Antibody Fv design against a DUF35 domain-containing protein

The target is a DUF35 domain-containing protein, possibly a single domain of it. The site is a largely uncharged patch of beta strands with an adjoining loop, and the binder is an antibody Fv.

Target sequence: MTVARFWRKIPQRYNLVGTKCETCGRHFFPPRTFCPDCRRNGKIVDHKFAGFGTIVTYSVIQTEPDQFASPGPYVLAIIKLDEGPQMTSQIICDPKDVKIGMRVRSVFRRIATDGESGIIHYGTKFVPVE

Starting design: VH: QVQLVQSGAEVKKPGASVKVSCKAFGYTFTDAYIHWVRQAPGQGLEWVGWINPNSGKTNYAQKFQGRVTMTRDTSISTAYMELSRLRSDDTAVYYCARPPLDPVGRFQLDYWGQGTMVTVSS VL: DIQMTQSPSSVSASVGDRVTIACRASQSVSFLLNWYQQRPGKAPQLLIYAAINLASGVPSRFSGSGSGTDFTLTINSLQPEDFATYYCQQAFSSSWTFGGGTKLEIK

Folding the sequences together gives this model.
Amino acid sequence: MTVARFWRKIPQRYNLVGTKCETCGRHFFPPRTFCPDCRRNGKIVDHKFAGFGTIVTYSVIQTEPDQFASPGPYVLAIIKLDEGPQMTSQIICDPKDVKIGMRVRSVFRRIATDGESGIIHYGTKFVPVE
Amino acid sequence: QVQLVQSGAEVKKPGASVKVSCKAFGYTFTDAYIHWVRQAPGQGLEWVGWINPNSGKTNYAQKFQGRVTMTRDTSISTAYMELSRLRSDDTAVYYCARPPLDPVGRFQLDYWGQGTMVTVSS
Amino acid sequence: DIQMTQSPSSVSASVGDRVTIACRASQSVSFLLNWYQQRPGKAPQLLIYAAINLASGVPSRFSGSGSGTDFTLTINSLQPEDFATYYCQQAFSSSWTFGGGTKLEIK
Repeated sequence: MTVARFWRKIPQRYNLVGTKCETCGRHFFPPRTFCPDCRRNGKIVDHKFAGFGTIVTYSVIQTEPDQFASPGPYVLAIIKLDEGPQMTSQIICDPKDVKIGMRVRSVFRRIATDGESGIIHYGTKFVPVE
Repeated sequence: QVQLVQSGAEVKKPGASVKVSCKAFGYTFTDAYIHWVRQAPGQGLEWVGWINPNSGKTNYAQKFQGRVTMTRDTSISTAYMELSRLRSDDTAVYYCARPPLDPVGRFQLDYWGQGTMVTVSS
Repeated sequence: DIQMTQSPSSVSASVGDRVTIACRASQSVSFLLNWYQQRPGKAPQLLIYAAINLASGVPSRFSGSGSGTDFTLTINSLQPEDFATYYCQQAFSSSWTFGGGTKLEIK
């Protein structure tokens, strides 16, 4: 099994690394280097999000025959992370099971392989929490 | 680093055809669709269509159906857009663009070529 | 085709101002709406994707909101480099469409 190390990739999308302002407690994803609420008084630090969230809205994407290798439709959703920020990601589930308000957790999954080089691209997706 | 480099400006007469090229660098050419978007002088953006470089399948905006042909040559990582029966209102900058490889990003255009000016006059 | 209507068509503002640009779809596009910035003489650049997400490298003074048919781009505390034309674009249907653009000019 080919393993891509997290620290060799831009980590924001791949392992949910954003930022937090330690002055006001606000979390940011994607990461920000400047807190808009605290301005000069802000202290921005890196923050790894826990990976839990709630589906705010979703769309069931019908795949065209030659656009993806996998069969059938997939779910694309806006997820509100428990820390506050929203992000867009794929939900790995049967599309008929997805609903607004569903609890989800992050997983690290293979996204693509560069066919010529064999380099594996990884990223964050979400699955239902029970 | 991803780069899309387009062919140079063209001047054409009404009724002629033009073929614009878009050469891809910095990624595996067949991994992402190539979209074409045009912009008439002083006007907004208009989507022309896409080509899947792997299969050669295309999808054209209804306005261009029957006049546009999108092709590619995978051996030189190049996409083409040909527009026939040119009219003066086809005068525009024609851009090629591609989405990110991430499935979440396939609904956006985040890499753009520099544009090719096509002028149709006299 | 899904028609995308932007308003206003142009806006005049000063550095430091807050600007809001609206985009309305003729039918629901869910959250599959993008915003692009185009500076004079340049290709468009992705600004916001999937209604709410900042593209890589985009300053936090930009934000997007909305779903369904009504969408908003907000720019807080305008900077000189923000004077450009802004386009919304739906990617929900098989035939993509852009809004007519909003030109942001220096007052």

All structures and effects described here are computed predictions, and none has been measured. Numbering is sequential along each chain. Binder residues are marked VH or VL, and unmarked residues belong to the target.

At the start, VL Phe31 lies across Thr57 to Ser59 and Leu76 to Ile78. VH Val104 and VH Phe107, both in CDR-H3, converge on Leu76, and VH Asn52 hydrogen-bonds to Asp66 in the loop. Each step mutates the working design, meaning the best design so far.

Step 1 checks VL N53F in silico, and it looks like an upgrade in predicted binding. The asparagine in CDR-L2 hydrogen-bonds to Thr88, whereas the phenylalanine spreads over Ile78, Gln86, Met87 and Thr88. The pose shifts, taking VL Ala50 off Thr88 and VL Ile52 off Gln86. Covering this strand surface with a ring appears to be worth more than the contacts given up. The mutation is kept.

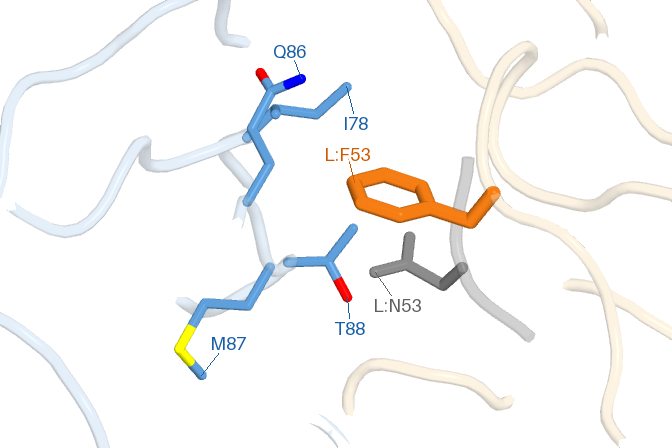
VL N53F beside Ile78, Gln86, Met87 and Thr88, with the old side chain gray, the new one orange and target residues blue. In every panel, a dashed line is a polar contact in that particular model; the discussion ignores those that don't recur across predictions.

When VL F92S is modeled in step 2, the predicted stability of the complex is about the same. The CDR-L3 phenylalanine only grazes Ser59, and serine makes no lasting contact. In the shifted pose, VH Lys57 forms a salt bridge with Glu64 and VL Ser30 hydrogen-bonds to the Tyr58 backbone. Either the ring contributes little or these contacts make up for it. The working design is unchanged.

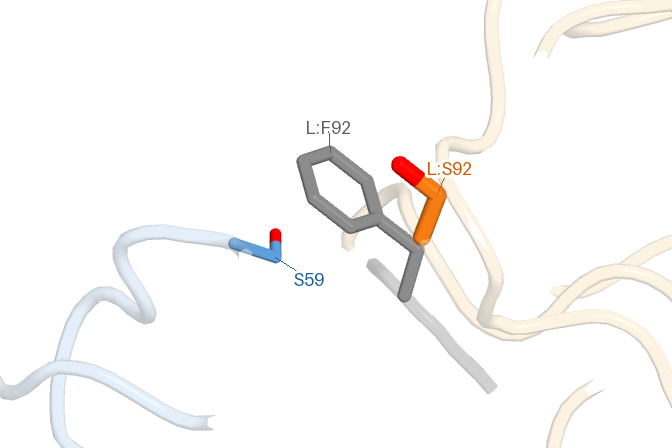
VL F92S, shown with Ser59 of the target.

Step 3 evaluates VH D31P + VL F53W for its effect on binding, and the prediction is strongly unfavorable. Beforehand, VH Asp31 in CDR-H1 sits near the like-charged Asp114, and VL Phe53 covers its strand patch. The mutant cannot be placed reliably on the target, so there are no new contacts to interpret. Tryptophan may be too bulky, or proline may distort its loop, but the effects cannot be separated. Both are dropped.

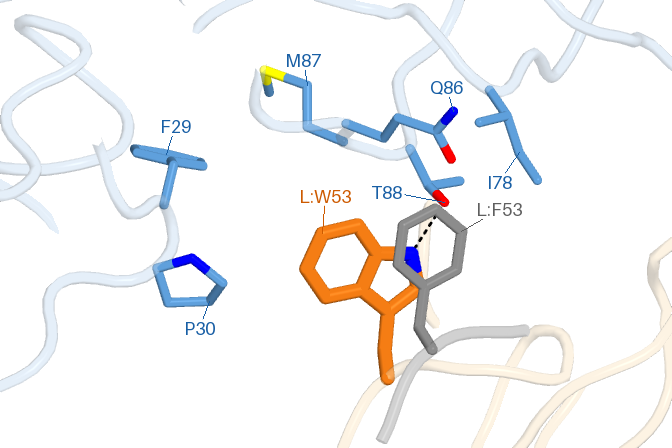
VL F53W, shown with target residues Phe29, Pro30, Ile78, Gln86, Met87 and Thr88.

Step 4 checks VH N54E, which looks like a wash for predicted binding. The CDR-H2 asparagine rests against Asp114, while glutamate finds no stable partner, as might be expected of an acid beside another acid. A salt bridge appears elsewhere, between VH Asp102 and Arg13, without a net benefit. The asparagine stays.

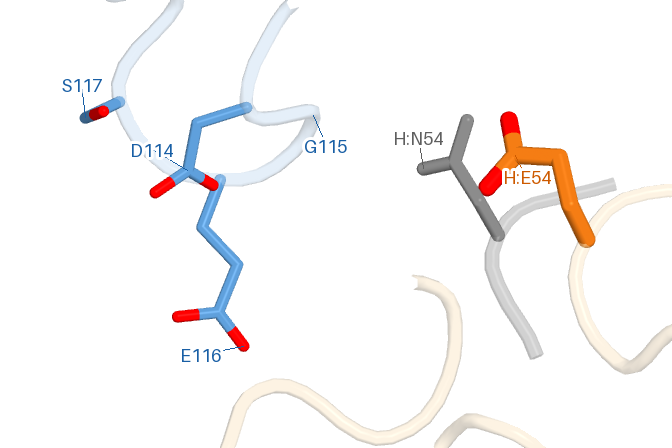
VH N54E, shown with the target stretch from Asp114 to Ser117.

When VH G105T + VL S95T is modeled in step 5, the complex is predicted to be stabilized. VH Gly105 in CDR-H3 has no persistent contact, and the threonine just reaches Thr88. VL position 95, in CDR-L3, engages the target in neither form. The pose moves, and VH Arg106 gains a hydrogen bond to Tyr74. Replacing a flexible glycine with a beta-branched residue may help shape CDR-H3, though neither mutation is tested alone. Both are carried forward.

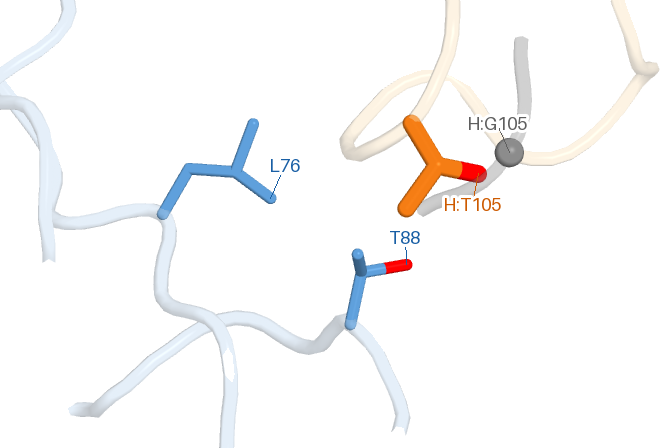
VH G105T, shown with Leu76 and Thr88 of the target.

Step 6 evaluates VL L54F, and the call on predicted binding is strongly unfavorable. The CDR-L2 leucine has no regular contact with the target, and phenylalanine merely brushes Arg32. The Fv repositions, however, so that VH Arg106 loses its bond to Tyr74 and VH Phe107 leaves Ile61. Extra bulk at the margin seems to unseat the central contacts. The mutation is discarded.

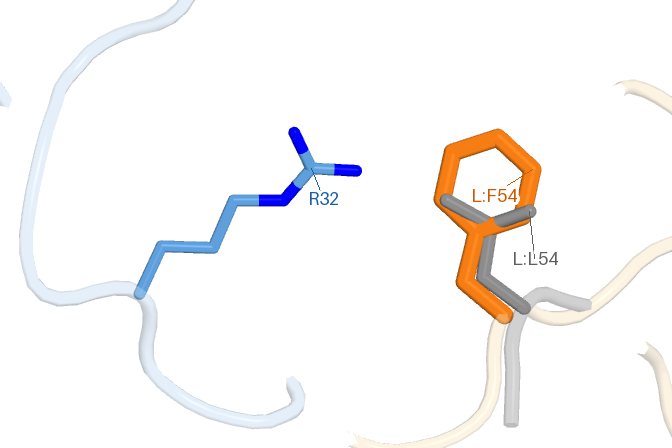
VL L54F, shown with Arg32 of the target.

Step 7 checks the reversion VL F53N, and it looks like a downgrade in predicted binding. The ring's packing from Ile78 across to Thr88 gives way to hydrogen bonds with Thr88, including its backbone. The altered pose also brings VH Pro103 against Tyr74 with a backbone hydrogen bond, yet this does not compensate. As in step 1, the patch appears to prefer nonpolar coverage, and VL Phe53 remains.

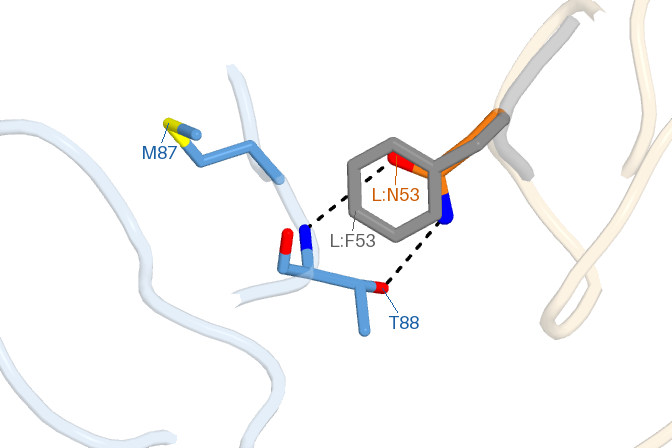
VL F53N near Met87 and Thr88, with the old binder laid onto the new pose.

When VL L32F + VL F53S is modeled in step 8, the complex is predicted to be destabilized. In CDR-L1, VL Phe32 packs against Ser59, Ile61 and Leu76, which leucine only skims. VL Ser53 trades the ring's packing for a hydrogen bond to Thr88. As the pose shifts, contacts from the starting design return: VL Ala50 with Thr88, VL Ile52 with Gln86 and VL Ser60 with Arg32. Step 7 makes the loss of VL Phe53 the likelier cause, leaving the value of VL L32F alone unknown. Neither is kept.

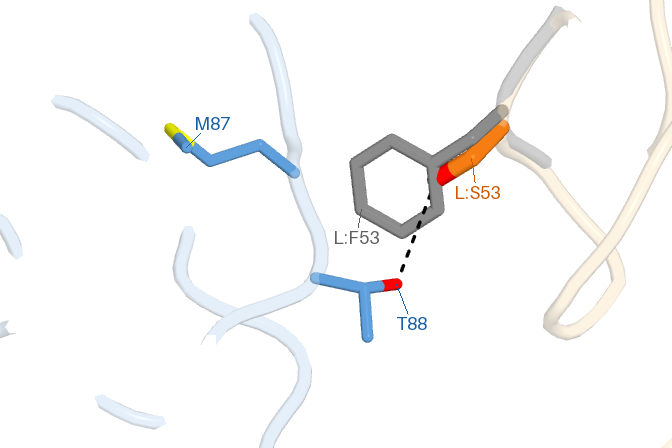
VL F53S near Met87 and Thr88, with the old binder superposed on the new pose.

Step 9 evaluates VL S30G, and the computed effect on binding is unfavorable. The CDR-L1 serine lightly touches Tyr58 and Ser59, and glycine retains only the touch on Ser59. So small a difference hardly explains the result, although glycine may loosen the loop that presents VL Phe31. The serine is retained.

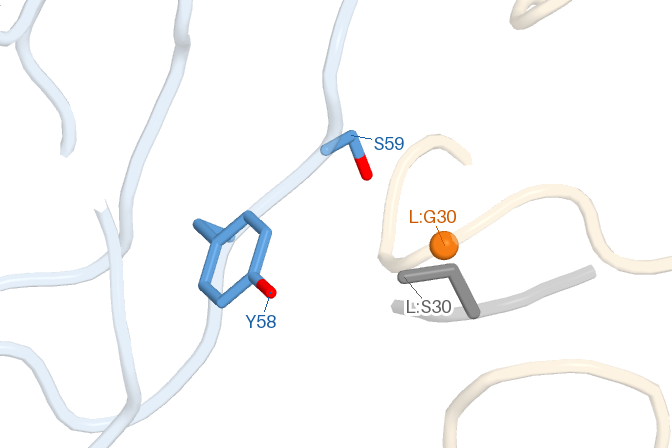
VL S30G, shown with Tyr58 and Ser59 of the target.

Step 10 checks VH V104T in silico, and the result is a predicted downgrade. Valine in CDR-H3 sits against Leu76 and Gln90, whereas threonine settles on Ser89 in a shifted pose that breaks the bond from VH Arg106 to Tyr74. The side chains have nearly the same shape, which suggests that a hydroxyl is a poor substitute for a methyl beside the hydrophobic Leu76. The working design keeps valine.

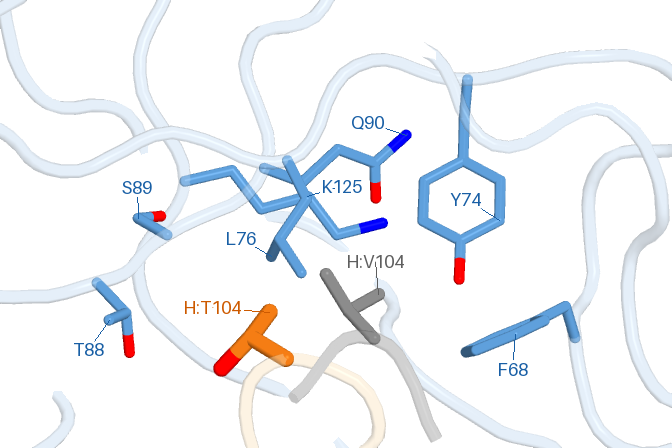
VH V104T among target residues including Tyr74, Leu76, Ser89 and Gln90.

When VH P103V + VL S30V is modeled in step 11, predicted stability is essentially unaffected. VH Val103 lies against Phe68 just as the CDR-H3 proline does. VL Val30 keeps the serine's faint contacts and extends them to Thr57, while VH Trp50 picks up Glu64. Unless the mutations offset each other, VL position 30 tolerates valine better than glycine. The pair is not adopted.

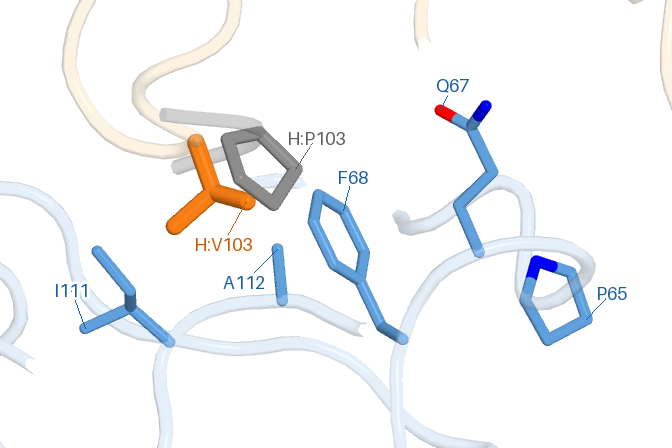
VH P103V, shown with target residues Pro65, Gln67, Phe68, Ile111 and Ala112.

Step 12 evaluates VH P99A, and the call on predicted binding is favorable. Neither proline nor alanine holds a contact with the target from this position at the base of CDR-H3. Further along the loop, VH Pro103 gains packing and a backbone hydrogen bond with Tyr74. The benefit is probably indirect, with release of the proline's backbone constraint letting the loop fit better. The mutation joins the working design.

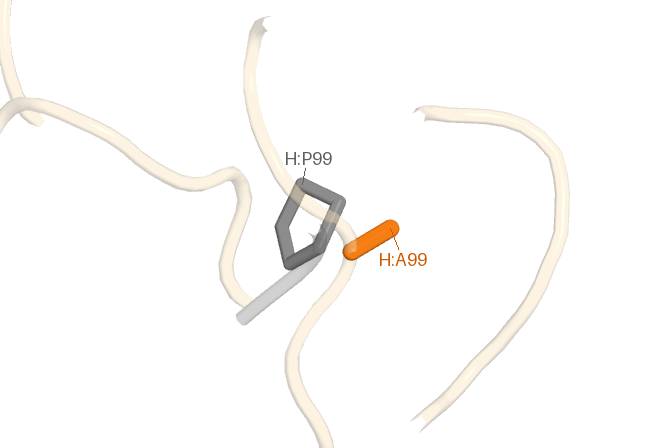
VH P99A, with no target residue near enough to be drawn.

Step 13 checks VL F92Y, and in the prediction it looks like a wash. Tyrosine makes the same glancing contact with Ser59 as phenylalanine, and its hydroxyl gains no hydrogen bond to the target. Together with step 2, this suggests that the position contributes little. The phenylalanine is left in place.

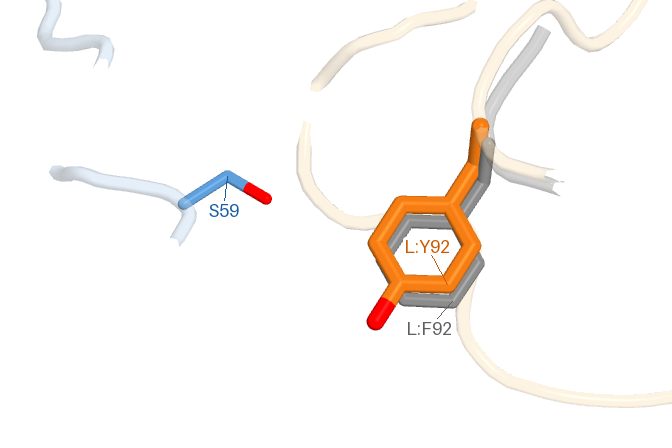
VL F92Y, shown with Ser59 of the target.

When VH P53A + VH R106P is modeled in step 14, the complex is predicted to be destabilized. VH position 53, in CDR-H2, has no sustained contact before or after. VH Arg106 lies against Pro65, but its proline replacement meets Leu76 and Thr88 in a changed pose. VH Pro103 leaves Tyr74 for Ser89, VH Val104 loses Leu76, and both backbones hydrogen-bond to Thr88. The new proline plausibly redirects CDR-H3 away from useful packing, although VH P53A may share responsibility. Neither is carried forward.

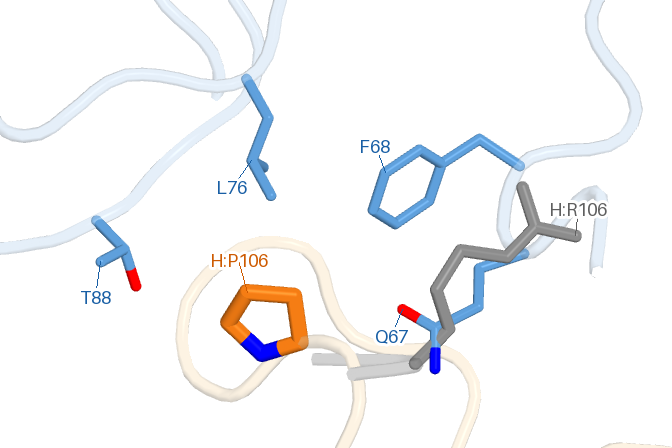
VH R106P with Gln67, Phe68, Leu76 and Thr88, the old binder laid onto the new pose.

The best design overall is the one from step 12, carrying VH P99A + VH G105T + VL N53F + VL S95T. Its predicted binding is far better than that of the start, and its modeled interface is moderately confident.

Final design: VH: QVQLVQSGAEVKKPGASVKVSCKAFGYTFTDAYIHWVRQAPGQGLEWVGWINPNSGKTNYAQKFQGRVTMTRDTSISTAYMELSRLRSDDTAVYYCARAPLDPVTRFQLDYWGQGTMVTVSS VL: DIQMTQSPSSVSASVGDRVTIACRASQSVSFLLNWYQQRPGKAPQLLIYAAIFLASGVPSRFSGSGSGTDFTLTINSLQPEDFATYYCQQAFSSTWTFGGGTKLEIK

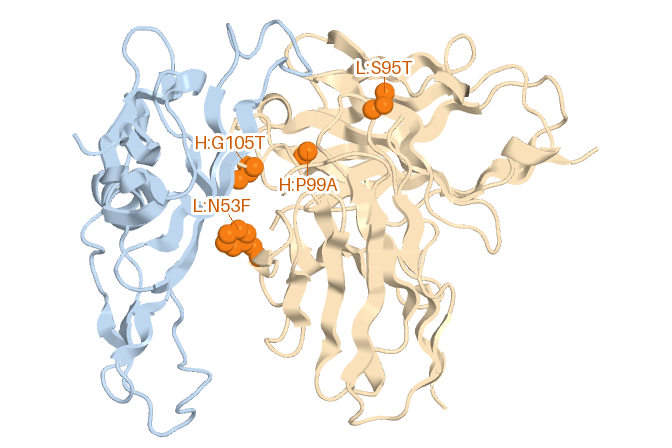
The whole final complex, with the target pale blue, the binder pale orange and side chains that differ from the start as orange spheres.

The predictions favor a binder that covers the target's strands with nonpolar side chains. The best-supported choices are phenylalanine at VL 53, over Ile78 and Gln86 to Thr88, and valine at VH 104, against Leu76 and Thr88 to Gln90. VL Phe31, VL Ile52 and VH Phe107 complete this surface, while VH Asn52 and VH Ser55 hydrogen-bond to Asp66, though these roles rest on modeled contacts alone. In CDR-H3, the favored arrangement has alanine at VH 99, VH Pro103 on Tyr74 and VH Arg106 on Pro65. The threonines at VH 105 and VL 95 are supported only as a pair, and the mutations tried at VL 92 and VH 54 make little difference.

The predictions disfavor small polar residues at VL 53, threonine at VH 104, glycine at VL 30 and especially phenylalanine at VL 54. Tryptophan at VL 53 and prolines at VH 31 or VH 106 are suspect, but appear only in paired mutations. At this site, new hydrogen bonds are not predicted to repay the loss of central hydrophobic packing.